# Fitting a helical minibinder to a dodecin domain

An exposed β-strand beside a helix poses a mixed chemical problem. Backbone groups need hydrogen-bond partners once water is displaced, nonpolar side chains favor burial, and nearby charges must be accommodated. Such is the site on our target, a dodecin domain-containing protein from Euzebyales.

Target sequence: MAVLNSIELQGVSETGWREAANEALSEAGRTLRHIRRMDVLGTSAAVGSDGAVTEYRAQVRLTFEVETAHEREGRAGATPQGRPPRAGR

The starting minibinder, 67 residues long: SLRKAREVAQAQADFRTTFNKTVNDTIDSLIASGKYSDKEIWSIVMGVAGKPMGDLDDRVDKILKAQ

Computed backbone of the complex, before any changes:
């Protein structure tokens, strides 16, 4: 059974909203494992005094699977009978 | 102007809708295939998210850069 969790990040880029969203995805991928969903929730832009966009911003929700306590206990060998890695088992 | 503000808001909504569908369809397909590791899925999804979306990218860019 999978348990899902989510985080929200704001990605930023000088190039565009797609690039801003991709920055958030890239940063999350450094630590998260089982991506299940990505949602851009909103976009904004910063503009300079000449009216040009200086920064694109994207608010992103990333949804991913997390290991449950039952999965951790089973994998960690809470009962040693299931965990002899050596020959003869 | 109000017209420009409405055009920007519509372009932002269209970007969000299209981007979310494209990326999530990719994620769903990769997971359903069962062929890819988590790292490969992240890498492929990042590649898809980074690709231009055709006329939508151009429309948003023109609206914002014309300011």
């Amino acid at each position: 059974m999978a348990v899902l969790n989510s985080i929200e990040l704001q990605g930023v880029s000088e190039t565009g909203w797609r690039e801003a969203a991709n920055e958030a995805l890239s940063e999350a991928g450094r630590t998260l494992r089982h991506i299940r969903r990505m949602d851009v929730l909103g976009t904004s832009a910063a503009v300079g005094s000449d009216g040009a966009v200086t920064e694109y911003r994207a608010q992103v929700r990333l949804t991913f699977e997390v290991e449950t306590a039952h999965e951790r206990e089973g994998r960690a060998g809470a009962t040693p009978q299931g965990r002899p890695p050596r020959a003869g088992r | 102007s109000l017209r420009k503000a409405r055009e920007v808001a519509q372009a932002q909504a269209d970007f969000r809708t299209t981007f979310n569908k494209t990326v999530n369809d990719t994620i769903d397909s990769l997971i359903a295939s069962g062929k890819y590791s988590d790292k490969e899925i992240w890498s492929i999804v990042m590649g898809v998210a980074g690709k231009p979306m055709g006329d939508l990218d151009d429309r948003v860019d023109k609206i914002l850069k014309a300011q």

All structures and binding outcomes here are computed, so experiments might show something different. Each candidate is made from the incumbent, the best design so far, and compared with it. Replacements always refer to the binder.

## N24F

Asn24, in the binder's first helix, touches target Arg37 and hydrogen-bonds to the backbone of target Met38. How does N24F look for binding?

Poor: predicted binding deteriorates, and the incumbent stays. Phenylalanine still touches Arg37, but its side chain cannot make the hydrogen bond, which probably explains the loss.

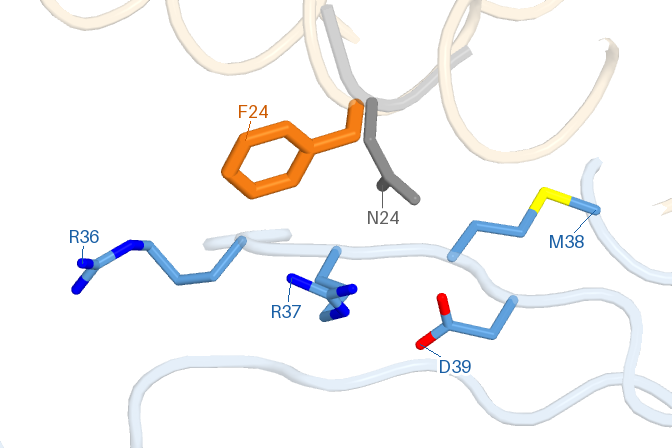
N24F near target Arg37 and Met38, with the old side chain gray, the new one orange and target residues blue. Dashes in these pictures mark polar contacts in a single prediction; a bond that most other predictions lack is treated as absent in the text.

## N24I+A49E

Isoleucine now replaces the same asparagine, while second-helix Ala49, which touches target Asn22, becomes glutamate. Should this count as a gain-of-binding candidate?

No, it is predicted to lose binding heavily and is dropped. Its placement is too uncertain to read contacts from. Losing the hydrogen bond, crowding a charge into the interface, or both could be responsible.

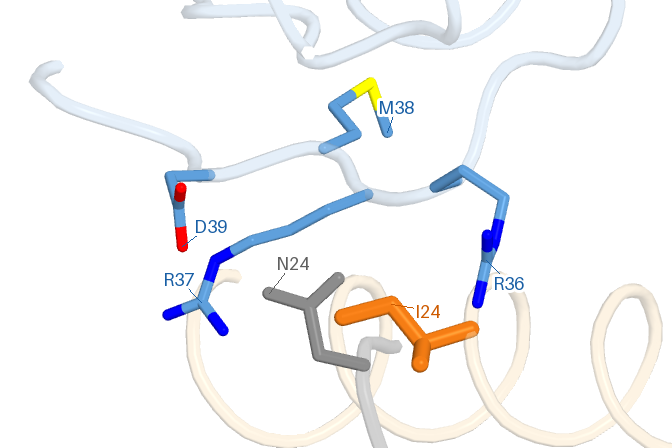
N24I beside target Arg36, Arg37, Met38 and Asp39.

## Q12V+M46L

Binder Gln12 touches target Trp17 and hydrogen-bonds to Thr43. Binder Met46 lies against target Leu25 and Ser26, its backbone bonding to Asn22. Could Q12V+M46L give a tighter hold?

No, the modelled hold stays similar, and neither is kept. Valine touches Trp17 and Thr43, and leucine retains Leu25 and Ser26. The hydrogen bonds disappear, perhaps offset by one from binder Arg16 to the backbone of target Leu41.

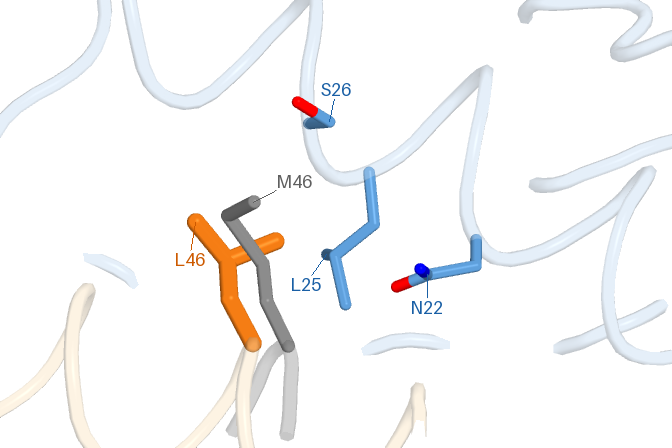
M46L with target Asn22, Leu25 and Ser26.

## D57W

Asp57, in the binder's second helix, forms a salt bridge with target Arg18. Does D57W lose or gain affinity?

Predicted affinity falls sharply, so aspartate stays. Tryptophan rests against target Trp17 and Arg18, but the salt bridge is gone and binder Phe19 loses contact with target Arg18 and Met38. Bulk seems a poor substitute for this polar interaction.

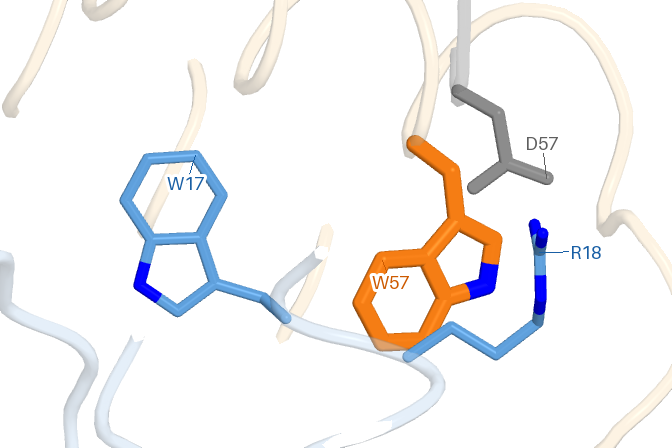
D57W next to target Trp17 and Arg18.

## F19G+D57I

First-helix Phe19 contacts target Arg18, Ala21, Met38 and Val40, while binder Asp57 pairs with that arginine. Suppose they become glycine and isoleucine. Would the binder be poorer?

Yes, far poorer in the prediction, and the pair is discarded. No reliable bound arrangement emerges. Glycine removes a nonpolar surface and tends to destabilize helices, and isoleucine cannot form a salt bridge, so either may contribute.

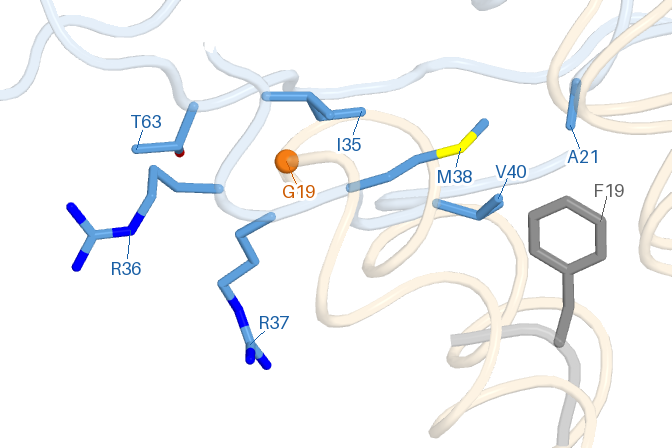
F19G laid onto the earlier design's pose, near target Ala21, Met38 and Val40.

## N20D

First-helix Asn20 touches target Asp39 and Val40, hydrogen-bonding to the latter's backbone. What is the outlook for N20D?

Unremarkable: predicted binding is unchanged, and the incumbent remains. Aspartate preserves these contacts, which may be why a negative charge so close to Asp39 is tolerated.

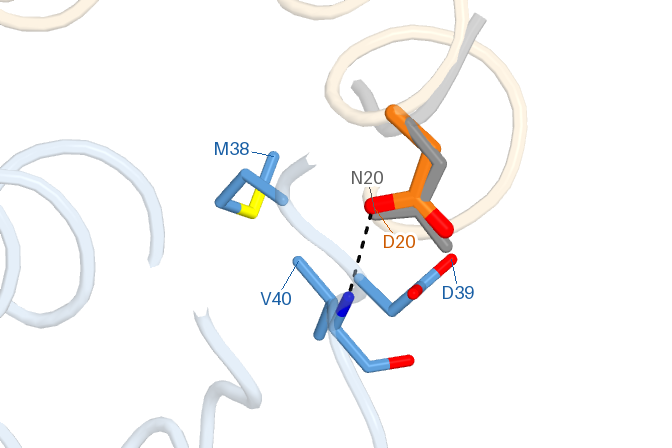
N20D alongside target Met38, Asp39 and Val40.

## N24Y+Q67L

Binder Asn24 bonds to the backbone of target Met38, whereas the binder's terminal Gln67 has no lasting partner. Is N24Y+Q67L a gain-of-binding candidate?

No, computed binding drops steeply, and it is rejected. The binder cannot be placed with confidence. Suspicion falls on position 24, given the result with phenylalanine alone, although the leucine's effect is not isolated.

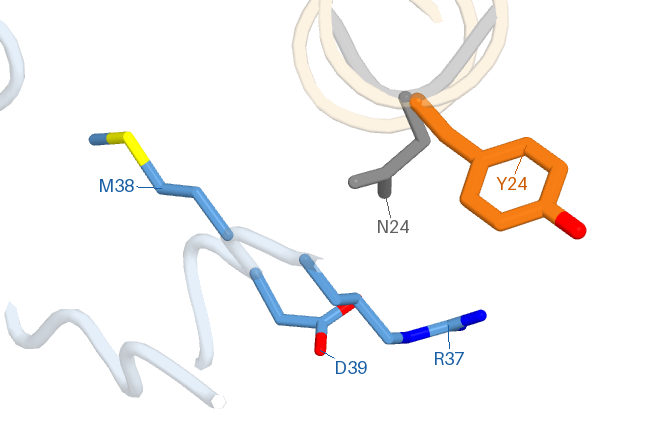
N24Y near target Arg37, Met38 and Asp39.

## Q67E

Gln67, at the binder's tip and without steady target contact, now becomes glutamate alone. Could that tighten the hold?

Yes, the predicted hold is tighter, and Q67E enters the incumbent. Glutamate makes no steady contact either. Packing shifts elsewhere, with binder Ile27 and Val45 reaching target Met38 as binder Phe19 leaves it, but the contacts offer no clear explanation.

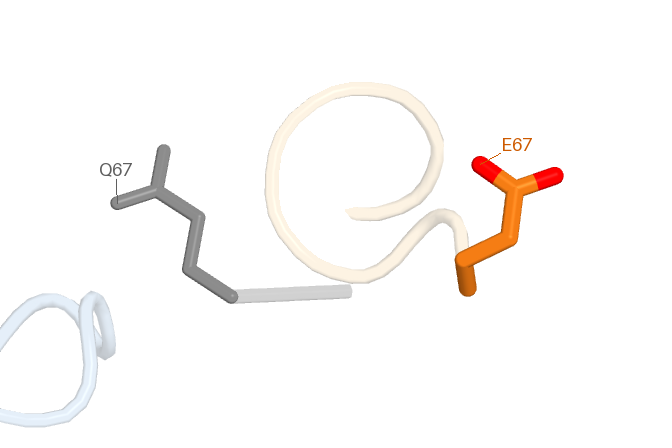
Q67E with the old binder laid onto the new pose and no target residue close enough to draw.

## R16Q+G50S

First-helix Arg16 lies against target Val40 and Gly42, and the backbone of second-helix Gly50 bonds to target Arg18. Does R16Q+G50S lose or gain affinity against the incumbent?

It gains predicted affinity, and both replacements carry forward. Glutamine hydrogen-bonds to the Val40 backbone, while serine only grazes Arg18. Binder Asp38 also gains a salt bridge with target Arg33. The added bond to the strand is a plausible cause, though neither replacement is tested alone.

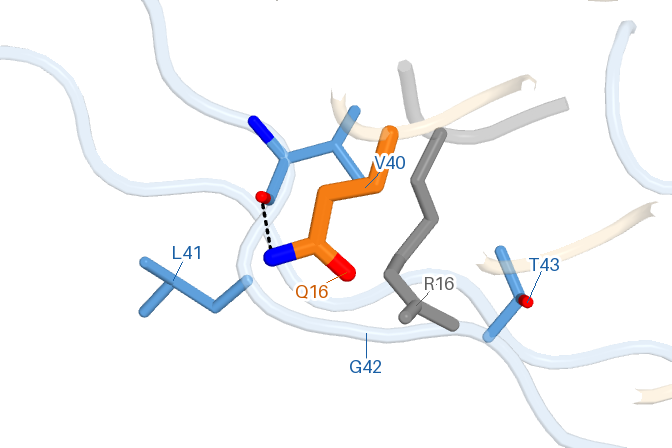
R16Q beside target Val40, Leu41, Gly42 and Thr43.

## F19Y+L56F

Binder Phe19 now rests on target Met38 and Val40, and second-helix Leu56 on target Trp17. With tyrosine and phenylalanine in their places, would binding be poorer?

Yes, it is predicted to be, so neither stays. Tyrosine adds contacts, including a hydrogen bond to target Asn22, but the binder shifts and position 56 loses Trp17. The salt bridge to target Arg33 also breaks. Accommodating the hydroxyl may cost more than it returns.

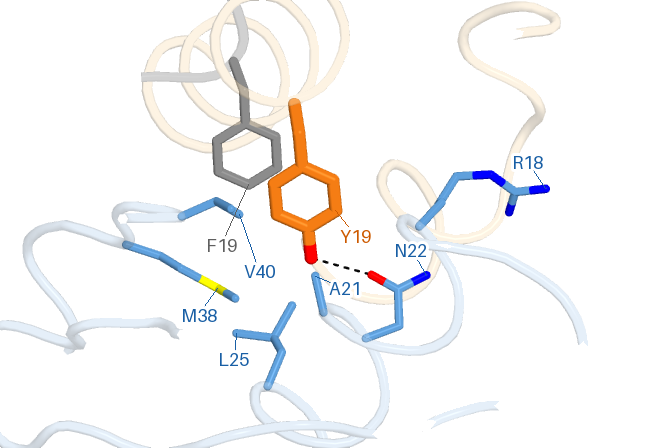
F19Y among target Arg18, Ala21, Asn22, Met38 and Val40.

## Q12T+M46Q

Binder Gln12 hydrogen-bonds to the backbone and side chain of target Thr43, while binder Met46 touches target Leu25. How does Q12T+M46Q look?

Unfavorable: modelled binding weakens, and the incumbent stands. The shorter threonine scarcely reaches Thr43. The new glutamine keeps Leu25 and bonds to target Ser26. Since Q12V+M46L tolerates losing the Thr43 bonds, polarity beside Leu25 or the accompanying loss of the salt bridge to target Arg33 may matter here.

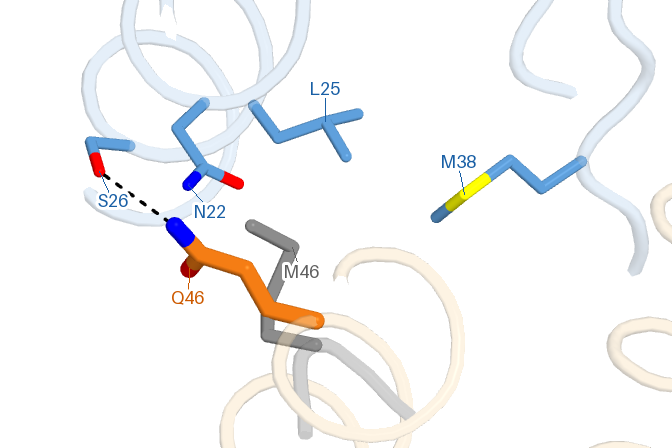
M46Q with target Asn22, Leu25, Ser26 and Met38.

## P52L+M53F

In the binder's second helix, Pro52 has no regular target contact, and Met53 touches target Arg18 and Ala21. Should P52L+M53F be considered a gain-of-binding candidate?

Yes, it gains binding in the model and becomes the incumbent. Phenylalanine keeps methionine's partners and adds target Trp17, Val40 and Ala58, apparently filling a nonpolar space between helix and sheet. Leucine stays off the target, but removing proline may steady the helix, so the credit cannot be divided.

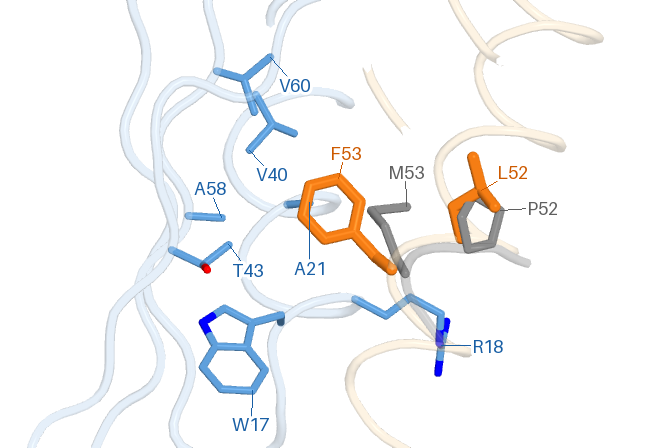
P52L+M53F near target Trp17, Arg18, Ala21, Val40 and Ala58.

## I31V

First-helix Ile31 only brushes target Ile35 and Arg36. Could the smaller valine give a firmer grip?

No, the expected grip is similar, and isoleucine stays. Valine touches Arg36, and trimming a carbon from such a marginal contact probably matters little.

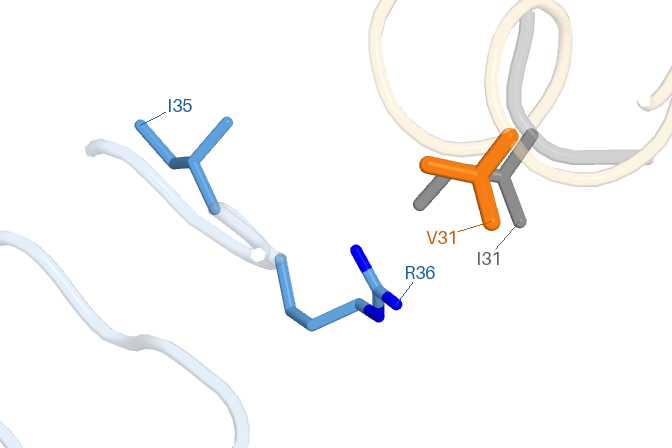
I31V beside target Ile35 and Arg36.

## F15Q+F19I

On the first helix, Phe15 covers target Val40 and Thr43, and binder Phe19 covers target Met38 and Val40. Does replacing both rings lose or gain affinity?

Neither, by prediction, and the incumbent is retained. Glutamine makes no steady contact, while isoleucine keeps Val40. New packing elsewhere, including binder Asn20 against that valine, may compensate. Neither ring appears essential in this background.

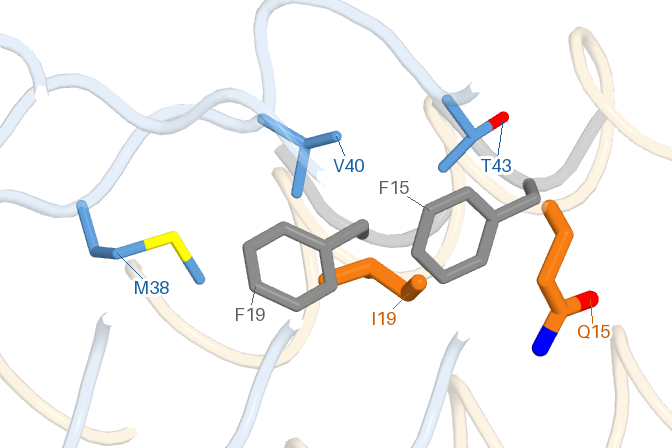
F15Q+F19I with target Met38, Val40 and Thr43.

## F19Y+D57S

Binder Phe19 touches target Met38 and Val40. Binder Asp57 now sits against target Gly16 and Trp17, bonding to the backbones of Trp17 and Arg18. Suppose F19Y+D57S were present. Would the binder be poorer?

Yes, predicted binding declines, and the pair is set aside. Tyrosine keeps the ring's contacts and adds target Asp39, but serine merely grazes Trp17. The lost backbone bonds are a likely cause, though tyrosine may contribute.

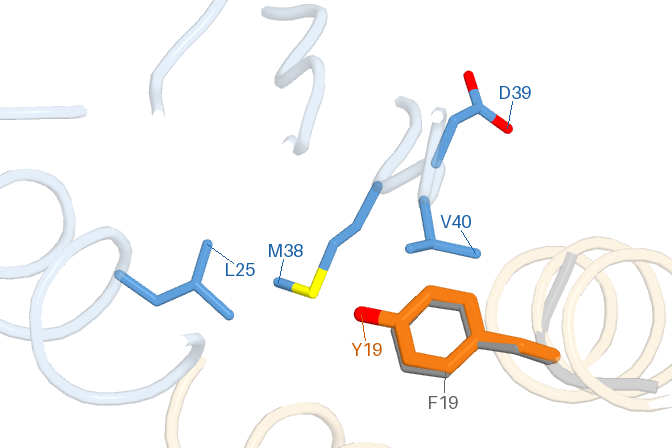
F19Y near target Leu25, Met38, Asp39 and Val40.

## F15W+N20I

Binder Phe15 lies on target Val40 and Thr43, while binder Asn20 touches target Asp39 and bonds to the Val40 backbone. What are the prospects for F15W+N20I?

Ordinary: computed binding is about the same, and neither is adopted. Tryptophan keeps the same partners, whereas isoleucine loses the bond and only skims the strand. New contacts, including a hydrogen bond from binder Ser50 to target Asn22, may balance this.

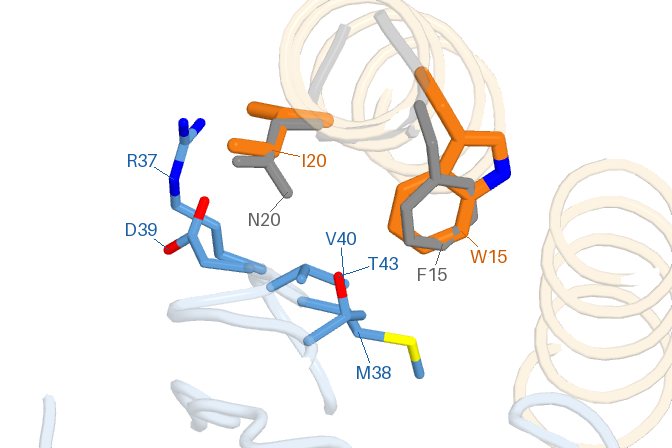
F15W+N20I along target Arg37, Asp39, Val40 and Thr43.

## F19M+V60A

Binder Phe19 meets target Met38 and Val40, and the binder's second-helix Val60 meets target Trp17. Does F19M+V60A qualify as a gain of binding?

No, the predicted effect is neutral, leaving the incumbent in place. Methionine retains Val40, and alanine hardly reaches Trp17. Binder Gln12 now contacts that tryptophan, possibly making up the difference.

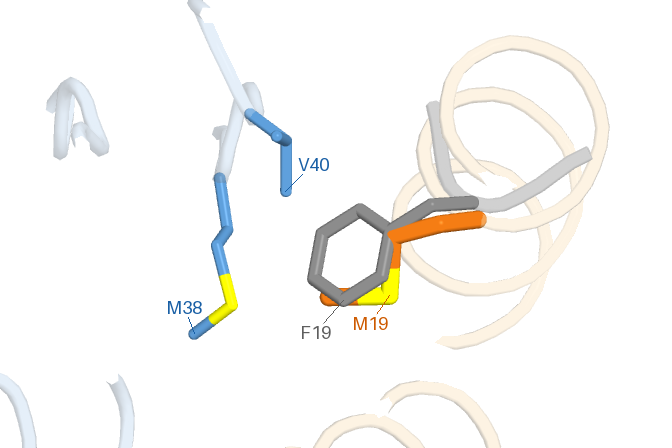
F19M beside target Met38 and Val40.

## D25Q+L56F

First-helix Asp25 has no stable target partner, and binder Leu56 touches target Trp17. Could D25Q+L56F strengthen the hold?

No, the modelled hold is similar, and the pair is not kept. Glutamine remains unengaged, while phenylalanine touches target Trp17 and Thr43 without evident benefit. This tolerance hints that tyrosine is the burden in F19Y+L56F, although the backgrounds differ.

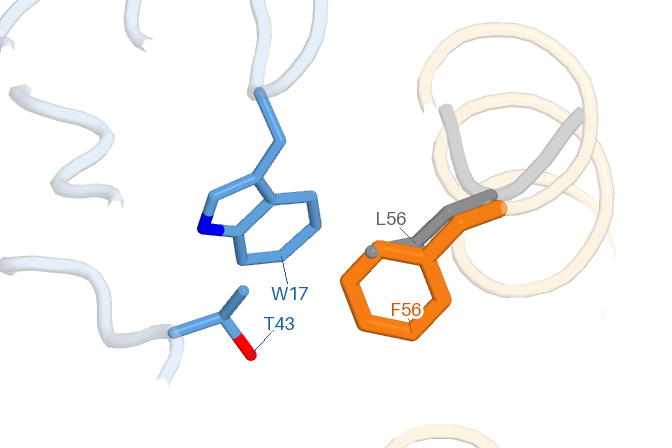
L56F next to target Trp17 and Thr43.

## What this target asks of a binder

The best design overall carries R16Q+G50S+P52L+M53F+Q67E. It is predicted to bind far better than the start, with a confidently modelled interface.

Final sequence: SLRKAREVAQAQADFQTTFNKTVNDTIDSLIASGKYSDKEIWSIVMGVASKLFGDLDDRVDKILKAE

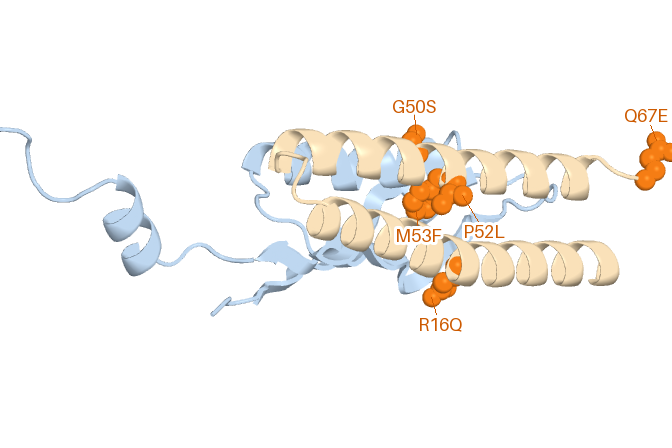
The final complex, with the target pale blue, the binder pale orange and side chains that differ from the start as orange spheres.

The predictions favor a first helix that offers amide side chains to the target's strand backbone: binder Gln12 to target Thr43, binder Gln16 and Asn20 to target Val40, and binder Asn24 to target Met38. Position 24 looks least forgiving, since every candidate replacing it fares worse. Positions 12 and 20 can give up their bonds in some combinations.

They also favor nonpolar cover between the target's helix and sheet. Binder Phe53 spans target Trp17, Ala21 and Val40, while binder Trp42, never varied, covers target Leu25, Ile35 and Met38. Binder Val23, Ile27, Val45 and Met46 extend that surface. Aspartate is favored at binder position 57, where it bonds to the start of the target helix. Away from the interface, Glu67 helps for unclear reasons, and Leu52 arrives only together with Phe53.

Binder positions 15, 31, 56 and 60 allow some variation, and position 19 accepts isoleucine or methionine in the pairs tried. The predictions argue against hydrophobic replacements at 24 and against giving up Asp57. Less certainly, because these occur only in pairs, they discourage glycine or tyrosine at 19 and glutamine at 46.